Engineer: The target is holo-[acyl-carrier-protein] synthase from Zavarzinella.

Target sequence: MDAVGLGTEIVECARVRAMIDEHAERFLTRVYTPDEVRYCQTRKNSTEHFAAIWAAKEAVFKALRVAGRGGAPWAQIEVEYRDDAPRVKVRGTIRQRMVEAGVGSILLTTAFSRHYATATAVALRAGAG

Starting antibody Fv, numbered sequentially along each chain: VH: EVKLVESEGGLVQPGSSMKFSCTASGFTSEYSIDAWVRQVPGKGLEWVANINSDGKHTDYLDSLKSRFIISRDNAKNILYLQMSSLKSEDTATYYCARTTVSPKFTYWGQGTTLTVSS VL: DIVMTQSQKFMSTSVGDRVSVTCKASQNLNSVLAWYQQKPGQSPKALIYSASKRASGVPDRFTGSGSGTDFTLTINNVQSEDLAYFCQQYYSTPYTFGGGTKLEIK

In silico complex, binder last:
Amino acid sequence: MDAVGLGTEIVECARVRAMIDEHAERFLTRVYTPDEVRYCQTRKNSTEHFAAIWAAKEAVFKALRVAGRGGAPWAQIEVEYRDDAPRVKVRGTIRQRMVEAGVGSILLTTAFSRHYATATAVALRAGAG
Amino acid sequence: EVKLVESEGGLVQPGSSMKFSCTASGFTSEYSIDAWVRQVPGKGLEWVANINSDGKHTDYLDSLKSRFIISRDNAKNILYLQMSSLKSEDTATYYCARTTVSPKFTYWGQGTTLTVSS
Amino acid sequence: DIVMTQSQKFMSTSVGDRVSVTCKASQNLNSVLAWYQQKPGQSPKALIYSASKRASGVPDRFTGSGSGTDFTLTINNVQSEDLAYFCQQYYSTPYTFGGGTKLEIK
């Protein structure tokens, strides 16, 4: 089980709330999938969940070494929670990047407080079984 | 422009049921959250329930969730609040409200009054 | 549940005055707080969101400030139609409101 990439990110919850309140649907459609928005909007701590998912997407970009690209395709990374465990689904250019990097799966974890959300992503080699 | 209009209020006895409707017109986003908020004499404003745009996700004030049901009919653009086992403490003016993205209530109906008294 | 407290239920003032309405939250909201105005017989109207951002069409005589647990709505040049103001946290469910502050215009 070989790790070939690692990324971590911390996001200020207040910044995410400000972006949502200021830019509304434009910000949401740029960064999140519709399912992610619905998930976050139904949580008691919606701002923290939005921040955690954004941090997760940044962590995945870092683990895949996609950092620094303007116009990043944030919505091509989808975070889904099952039994409190986040999972990553990717498509488009991000999936292509996974294939090029020999990445078979991505492990993801998230955490948050009232002020900050953080995520860590580990890219695992394809075929590492 | 979003416009919200609540159905007629009423005077009912404790234990009764009542259903309010709220007819909406204007823009609807898939990220909109619709809500009922009531203004209780002596206690001010109280959030009752909300529902997302496709109607599949609801949330309630804990003390009310056993007696109140929020729902919507998207074909008719109507939001509902079904209230059962009404108590005198449910006496209030009920507003339907709509957010666009955040649960700050940007659009409000004119309000409809429920009086629960024997 | 997050308790929103407006300690002053009534405030006496005059047309043209500057008035500050305060709101205290039992938990840190960051800036996830809204202010509403309500006139008699009318539904509430949103004035401020994100603690300090004016809603569309709201005059600049209304300003919001504060973060965390302590928030202030400042009303400059009070008008005869300025009546009741209340805060609302939209940080987490249940979304809760302050008890309101009514201006008594002399």
């Amino acid at each position: 089980m070989d790790a070939v990439g690692l990324g971590t990110e911390i996001v200020e919850c207040a910044r995410v709330r400000a972006m949502i309140d200021e830019h509304a649907e434009r910000f949401l459609t740029r960064v999140y999938t519709p399912d992610e928005v619905r998930y976050c909007q139904t949580r008691k701590n919606s701002t923290e969940h939005f921040a955690a998912i954004w941090a997760a997407k940044e962590a995945v970009f870092k683990a895949l070494r996609v950092a620094g690209r303007g116009g990043a395709p944030w919505a091509q990374i989808e975070v889904e929670y099952r039994d409190d465990a986040p999972r990553v689904k990717v498509r488009g250019t991000i999936r292509q990047r996974m294939v090029e990097a020999g990445v078979g799966s991505i492990l993801l974890t998230t955490a948050f407080s009232r002020h900050y959300a953080t995520a860590t992503a580990v890219a695992l080699r394809a075929g590492a079984g | 422009e979003v416009k919200l209009v609540e159905s007629e209020g009423g005077l009912v006895q404790p234990g009764s049921s009542m259903k309010f409707s709220c007819t909406a017109s204007g823009f609807t986003s898939e990220y909109s959250i619709d809500a009922w908020v009531r203004q209780v004499p002596g206690k001010g404003l109280e959030w009752v329930a909300n529902i997302n745009s496709d109607g599949k996700h609801t949330d309630y004030l804990d003390s009310l969730k056993s007696r109140f049901i929020i729902s919507r009919d998207n074909a008719k653009n109507i939001l509902y609040l079904q209230m059962s086992s009404l108590k005198s403490e449910d006496t209030a003016t009920y507003y339907c409200a709509r957010t666009t993205v955040s649960p700050k209530f940007t659009y409000w109906g004119q309000g409809t009054t429920l009086t629960v008294s024997s | 549940d997050i308790v929103m407290t407006q300690s002053q239920k009534f405030m006496s003032t005059s047309v043209g005055d500057r008035v500050s309405v305060t709101c205290k939250a039992s938990q840190n909201l960051n800036s996830v707080l809204a202010w509403y105005q309500q006139k008699p017989g009318q539904s509430p109207k949103a004035l401020i969101y994100s603690a300090s951002k004016r809603a569309s069409g709201v005059p600049d005589r209304f300003t919001g400030s504060g973060s965390g647990t302590d928030f202030t709505l400042t009303i400059n040049n009070v008008q005869s139609e300025d009546l009741a103001y209340f805060c609302q946290q939209y940080y987490s469910t249940p979304y809760t409101f302050g008890g309101g502050t009514k201006l008594e215009i002399k």

All structures and binding effects here come from computation, not laboratory measurement.

In the first trial, does changing heavy glutamate 30 to glutamine, in CDR-H1, make a better binder?

Analyst: Yes, by prediction, and it becomes the working design. Heavy Glu30 forms a salt bridge with target Arg38, whereas glutamine hydrogen-bonds to target Glu25. Neighbouring heavy Tyr31 trades contact with target Thr29 for Pro34. A neutral amide may sit more comfortably than a negative charge near the target's acidic Glu25.

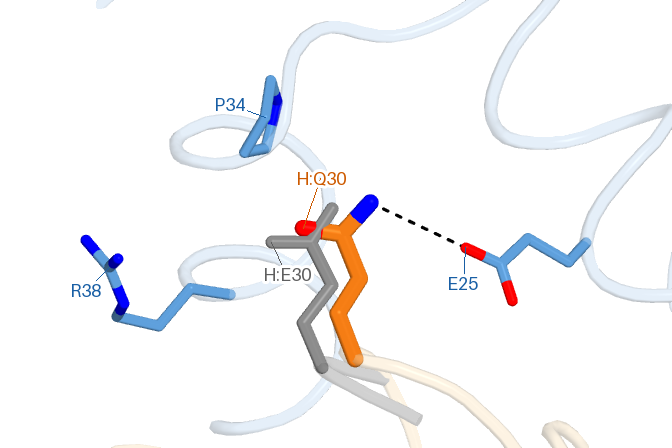
Heavy glutamate 30 to glutamine near target Glu25, Pro34 and Arg38, with the old side chain gray, the new one orange and target residues blue. In every panel, a dashed line is a polar contact in that particular model; a bond that most other predictions lack is treated as absent in the text.

Engineer: How do you rate heavy aspartate 54 to tyrosine together with light valine 32 to leucine?

Analyst: Very harmful to predicted binding, so both are dropped. Heavy Asp54, in CDR-H2, pairs with target Arg38, and light Val32, in CDR-L1, rests against target Arg17. The variant has no reliable modelled placement, so its contacts are unknown. Lost charge pairing or extra bulk could be responsible.

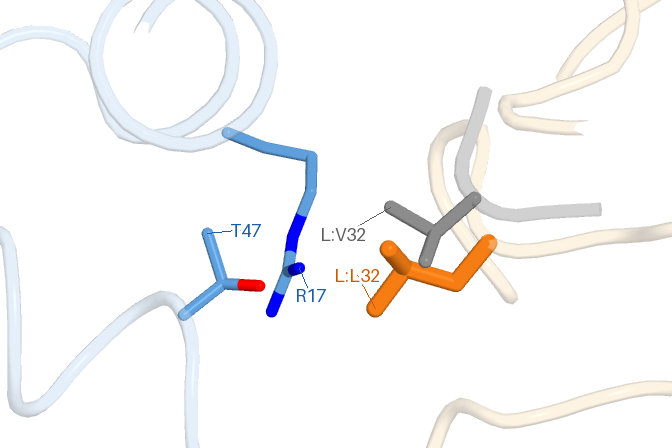
Light valine 32 to leucine, overlaid on the earlier pose, near target Arg17 and Thr47.

Engineer: Is heavy asparagine 52 to glutamate with light tyrosine 90 to lysine affinity-enhancing, reducing or neutral?

Analyst: Predicted to be strongly affinity-reducing, and neither is kept. Heavy Asn52 only grazes target Arg38, but light Tyr90, in CDR-L3, lies against target Arg17 and Asp21 and hydrogen-bonds to the latter. Lysine would remove that ring and put positive charge near the arginine. With two substitutions and no dependable pose, that is only a possible cause.

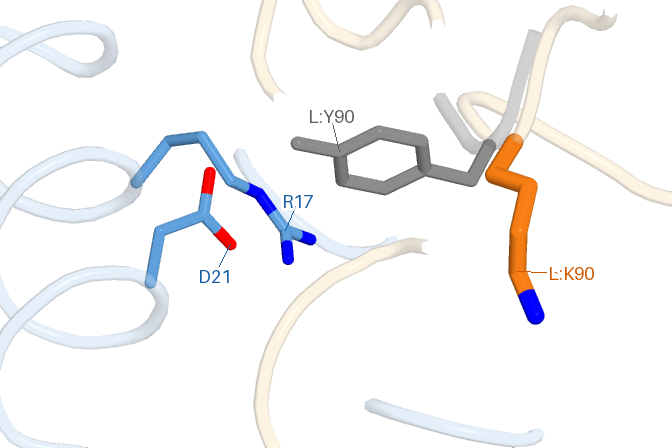
Light tyrosine 90 to lysine, overlaid on the earlier pose, near target Arg17 and Asp21.

Engineer: If the working design takes heavy valine 101 to leucine, in CDR-H3, which way does binding move?

Analyst: Sharply downward in the prediction, so valine stays. Both side chains touch target Ala24, Glu25 and Leu28, and leucine adds a backbone hydrogen bond to target Gln41. Heavy Gln30 loses its bond to target Glu25, and heavy Tyr31 shifts from target Pro34 back to Thr29. The longer side chain may disturb its neighbours, but these small changes hardly explain so large a drop.

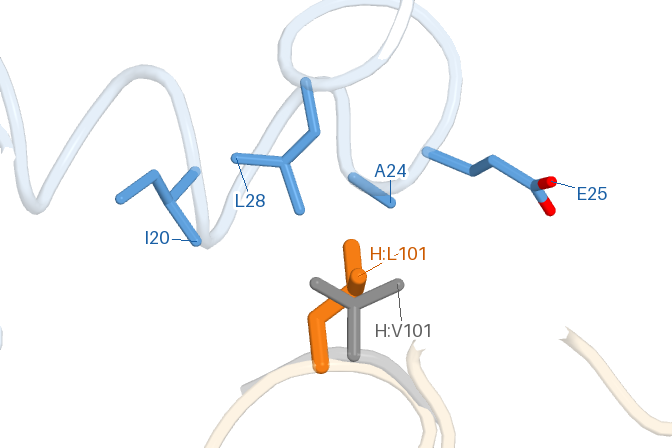
Heavy valine 101 to leucine near target Ile20, Ala24, Glu25 and Leu28.

Engineer: Do heavy tyrosine 31 to lysine and light serine 50 to lysine improve the binder?

Analyst: No, it is predicted to be much worse, and both are discarded. Heavy Tyr31 covers target Glu25, Leu28, Pro34 and Val37, while light Ser50, in CDR-L2, hydrogen-bonds to target Asp21. The variant finds no convincing pose. Lysine seems a poor substitute for a ring on that largely nonpolar patch, though the two effects cannot be separated.

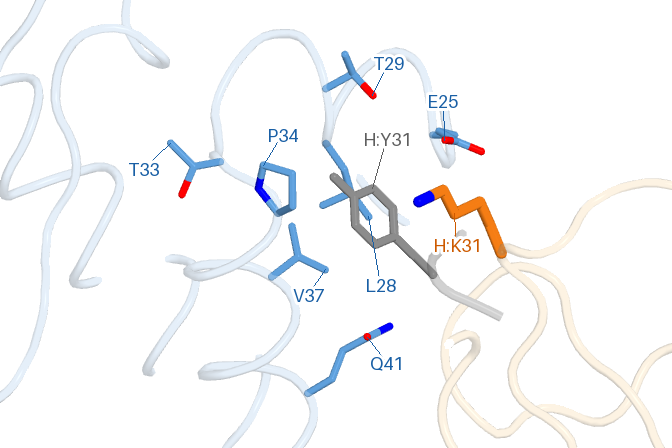
Heavy tyrosine 31 to lysine, overlaid on the earlier pose, near target Glu25, Leu28, Pro34, Val37 and Gln41.

Engineer: What is your rating of light valine 32 to tyrosine plus light threonine 93 to tryptophan?

Analyst: Beneficial, the prediction says, and both enter the working design. Light Val32 reaches only target Arg17, while tyrosine also spans target Ala14 and Thr47. In CDR-L3, light Thr93 scarcely meets target Lys44, whereas tryptophan hydrogen-bonds to it through the main chain. Light Asn28 loses a bond to target His115. This trial alone cannot divide the credit.

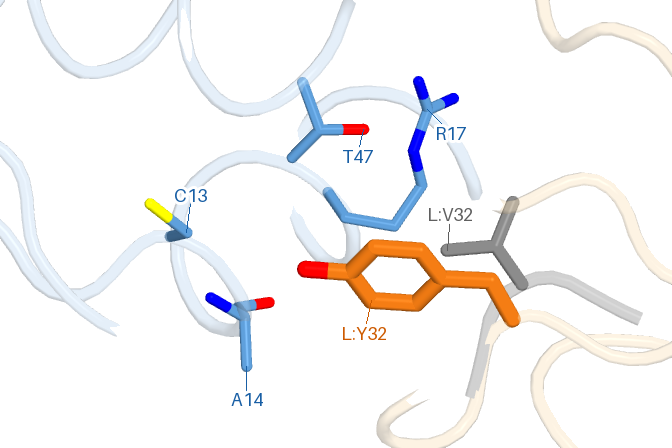
Light valine 32 to tyrosine near target Cys13, Ala14, Arg17 and Thr47.

Engineer: How would you categorise reverting light tyrosine 32 to valine while keeping light Trp93?

Analyst: Affinity-reducing by prediction, so tyrosine remains. Contact shrinks to target Arg17 alone, and light Trp93 loses its backbone-to-backbone bond with target Lys44. This isolates a contribution from the tyrosine, which probably fills space that valine cannot reach.

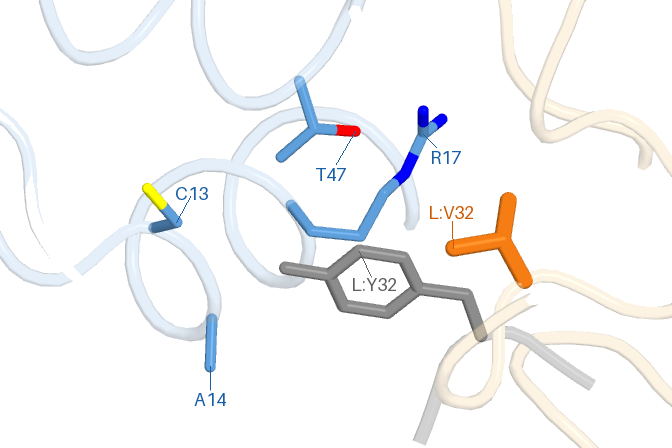
Light tyrosine 32 to valine near target Cys13, Ala14, Arg17 and Thr47.

Engineer: Suppose heavy aspartate 34 goes to methionine, in CDR-H1. Where does binding go?

Analyst: Probably nowhere; predicted binding stays about level, and the working design keeps aspartate. Neither residue makes a lasting contact with the target, which may be why so different a side chain matters so little.

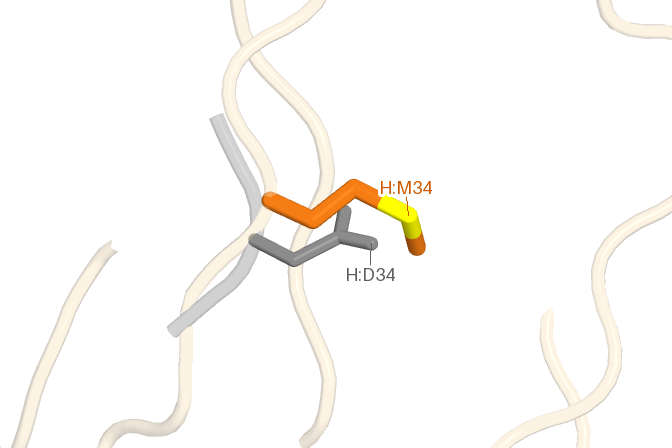
Heavy aspartate 34 to methionine, with no target residue close enough to draw.

Engineer: Does heavy threonine 100 to leucine, in CDR-H3, give a better binder?

Analyst: Yes, it is predicted to, and it is carried forward. Threonine has no consistent target contact, while leucine reaches target Ala24. A longer nonpolar side chain plausibly helps by covering alanine's methyl group. Elsewhere, light Asn30 gains contact with target Arg114, and light Ser92 loses contact with target Lys44.

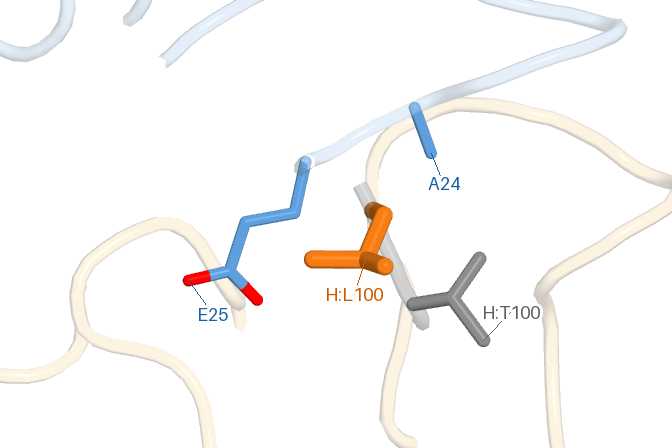
Heavy threonine 100 to leucine near target Ala24 and Glu25.

Engineer: Rate light asparagine 30 to tyrosine, in CDR-L1.

Analyst: Most likely very harmful to modelled binding, so asparagine stays. It lies against target Arg114 and hydrogen-bonds to that residue's backbone and to target His115. Tyrosine keeps a bond to His115 and touches target Ala14, but gives up both Arg114 contacts. Heavy Ser102 and Lys104 also lose their hold on target Asp21 and Glu22. The compact amide seems to fit this target loop in a way the ring cannot.

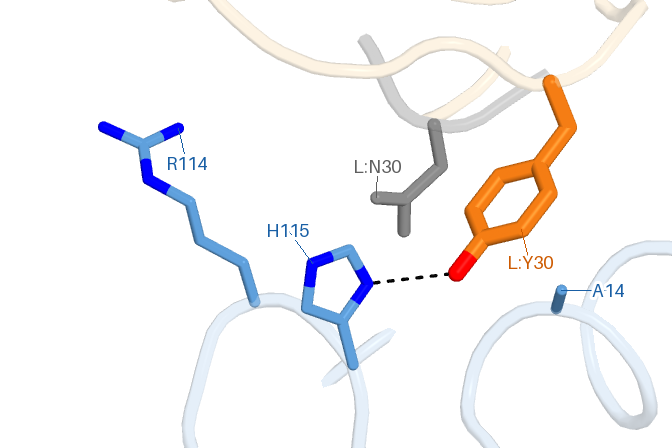
Light asparagine 30 to tyrosine near target Ala14, Arg114 and His115.

Engineer: Which category fits heavy serine 102 to proline with light tyrosine 91 to phenylalanine?

Analyst: Strongly affinity-reducing in the prediction, and neither is adopted. Heavy Ser102, in CDR-H3, hydrogen-bonds to the backbone of target Asp21, while proline makes no stable contact. Light Tyr91, in CDR-L3, bonds to target Glu48 and touches Arg114, while phenylalanine shifts to target Asn45 and Ser46. Each substitution removes a hydroxyl, and either loss could matter.

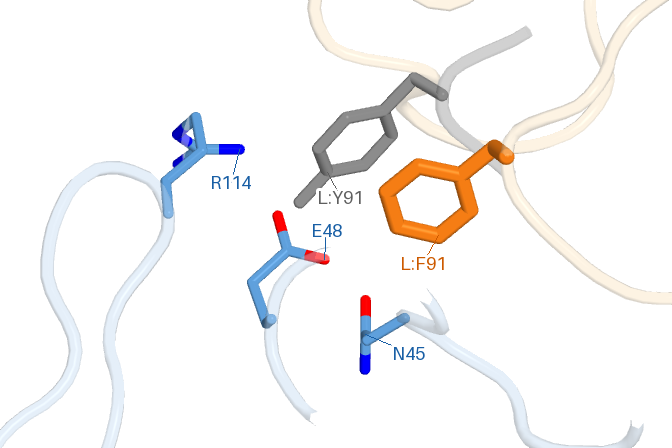
Light tyrosine 91 to phenylalanine near target Asn45, Glu48 and Arg114.

Engineer: With light asparagine 30 to glutamate and light tyrosine 90 to phenylalanine, which direction does binding take?

Analyst: Steeply downward, as computed, so the working design stands. Light Glu30 gains a salt bridge to target Arg114, but loses asparagine's bonds to that backbone and to target His115. Light Phe90 cannot make tyrosine's hydroxyl bond to target Asp21, and only brushes target Arg17 and Ser46. The new charge pair apparently cannot offset the combined losses.

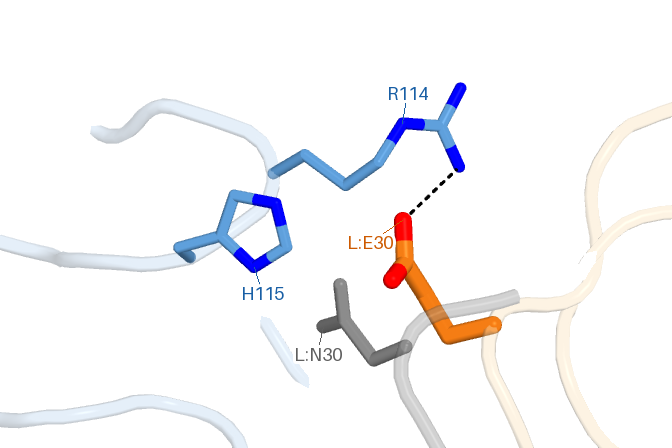
Light asparagine 30 to glutamate near target Arg114 and His115.

Engineer: Is the binder better with just light tyrosine 90 to serine?

Analyst: No, it is predicted to be worse, and tyrosine is retained. Serine hydrogen-bonds to target Arg17, but loses the ring's packing and the bond to target Asp21. Heavy Val101 also loses its backbone bond to target Arg17. Alongside the paired lysine and phenylalanine trials, this suggests the site suits a hydroxyl held out on a ring.

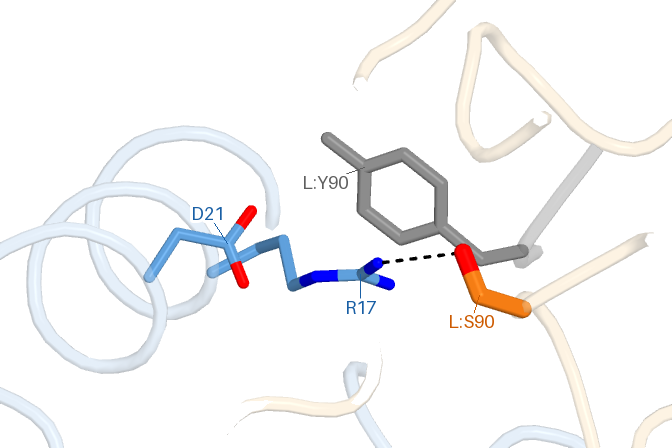
Light tyrosine 90 to serine near target Arg17 and Asp21.

Engineer: How do heavy phenylalanine 105 to histidine and light asparagine 30 to aspartate rate?

Analyst: Very harmful, by prediction, and both are left out. Heavy Phe105, in CDR-H3, covers target Glu22, His23 and Ala24. Histidine keeps Ala24 and bonds to the backbone of target Asp21, but leaves the other two. Light Asp30, like glutamate, trades asparagine's hydrogen bonds for a salt bridge with target Arg114. Neither can be blamed alone, although every replacement of light Asn30 so far loses the bond to the target's backbone.

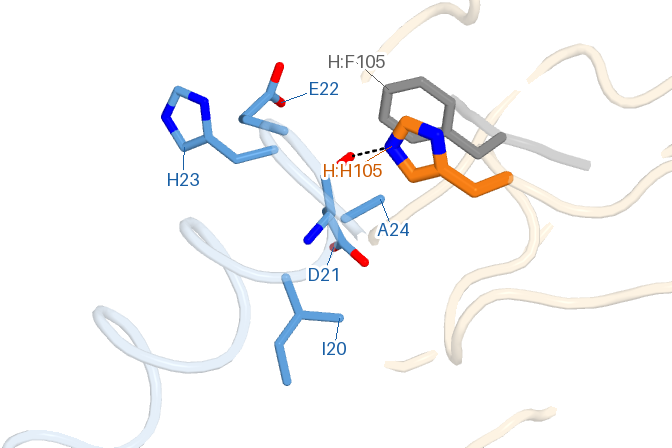
Heavy phenylalanine 105 to histidine near target Asp21, Glu22, His23 and Ala24.

Engineer: Would you class light tyrosine 32 to glutamate as enhancing, reducing or neutral?

Analyst: Reducing, for predicted affinity, so tyrosine stays. In the working design it touches target Ala14, Arg17 and Thr47 and hydrogen-bonds to the Ala14 backbone. Glutamate forms a salt bridge with Arg17 and a hydrogen bond with Thr47, but loses Ala14. Broad coverage seems worth more here than matching charge.

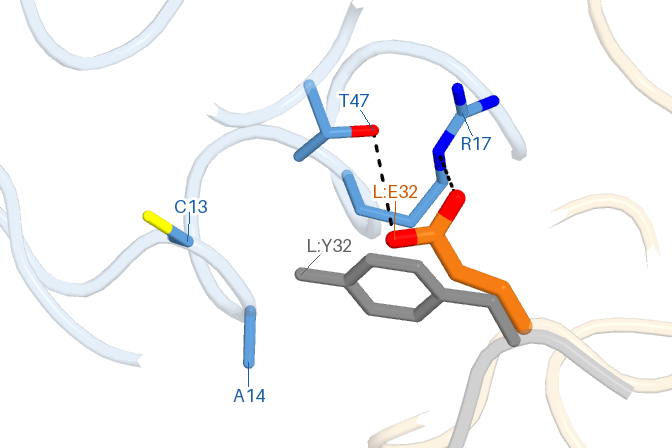
Light tyrosine 32 to glutamate near target Cys13, Ala14, Arg17 and Thr47.

Engineer: If the working design acquires heavy serine 102 to arginine, how does binding shift?

Analyst: Far downward in the prediction, so serine is kept. Arginine replaces the bond to the backbone of target Asp21 with a salt bridge to its side chain, and reaches target Thr47. Meanwhile heavy Val101 loses its bond to target Arg17, and heavy Lys104 and Phe105 lose target Glu22. The long side chain probably unsettles CDR-H3. Proline is small but lacks serine's hydrogen-bond donors, so size may be only part of the requirement.

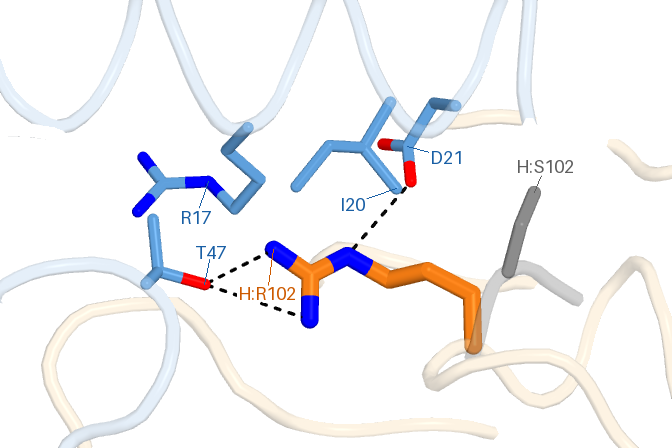
Heavy serine 102 to arginine near target Arg17, Ile20, Asp21 and Thr47.

Engineer: Do light tyrosine 32 to tryptophan and light tyrosine 91 to phenylalanine make a better binder?

Analyst: No, a much worse one by prediction, and neither is kept. Light Trp32 retains only target Arg17, losing Ala14 and Thr47. Light Phe91 loses the bond to target Glu48 and makes only glancing contacts. Light Asn30 also loses its bond to target His115, and light Trp93 its bonds to target Lys44. Aromatic character alone seems insufficient, though the trial cannot say which tyrosine matters more.

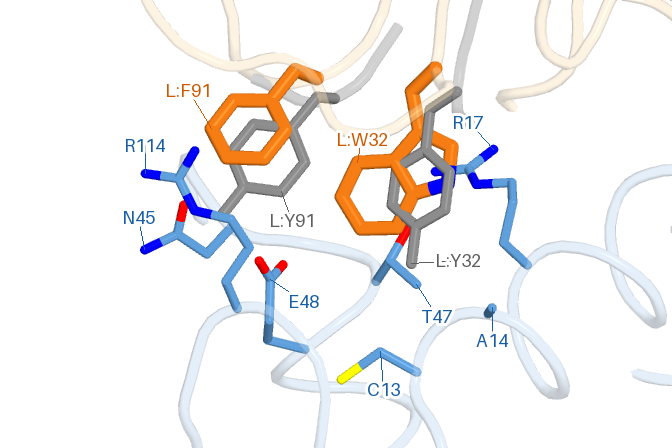
Light tyrosine 32 to tryptophan and light tyrosine 91 to phenylalanine near target Ala14, Arg17, Thr47, Glu48 and Arg114.

Engineer: Which design comes out best overall?

Analyst: The one combining heavy glutamate 30 to glutamine, heavy threonine 100 to leucine, light valine 32 to tyrosine and light threonine 93 to tryptophan. It is predicted to bind far better than the start, with a confidently modelled interface.

Its sequence is: VH: EVKLVESEGGLVQPGSSMKFSCTASGFTSQYSIDAWVRQVPGKGLEWVANINSDGKHTDYLDSLKSRFIISRDNAKNILYLQMSSLKSEDTATYYCARTLVSPKFTYWGQGTTLTVSS VL: DIVMTQSQKFMSTSVGDRVSVTCKASQNLNSYLAWYQQKPGQSPKALIYSASKRASGVPDRFTGSGSGTDFTLTINNVQSEDLAYFCQQYYSWPYTFGGGTKLEIK

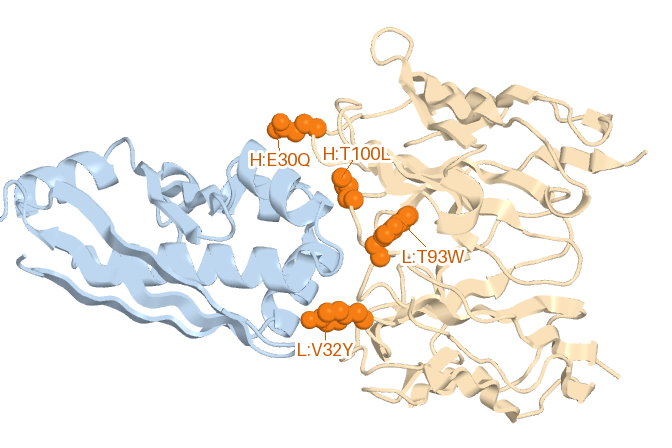
The whole final complex, with the target pale blue, the binder pale orange and side chains that differ from the start as orange spheres.

Engineer: What does this target want from a binder?

Analyst: The predictions favor tyrosines at light 32 and 90, covering target Ala14, Arg17 and Asp21 with both packing and hydrogen bonds. They favor a compact neutral amide at light 30 for target Arg114 and His115. In CDR-H3, they favor leucine at heavy 100 against target Ala24, valine at 101 and serine at 102 beside target Asp21. Glutamine is preferred to glutamate at heavy 30, where it ends up against target Pro34.

Heavy Tyr31 on the patch around target Leu28, heavy Phe105 over target Glu22 to Ala24, light Tyr91 at target Glu48 and light Trp93 at target Lys44 also carry the modelled interface, but those positions are changed only in pairs.

The predictions argue against extra bulk at heavy 101, heavy 102 and light 30, against removing the interface tyrosines' hydroxyls, and against giving up close packing or bonds to the target's backbone for a new salt bridge.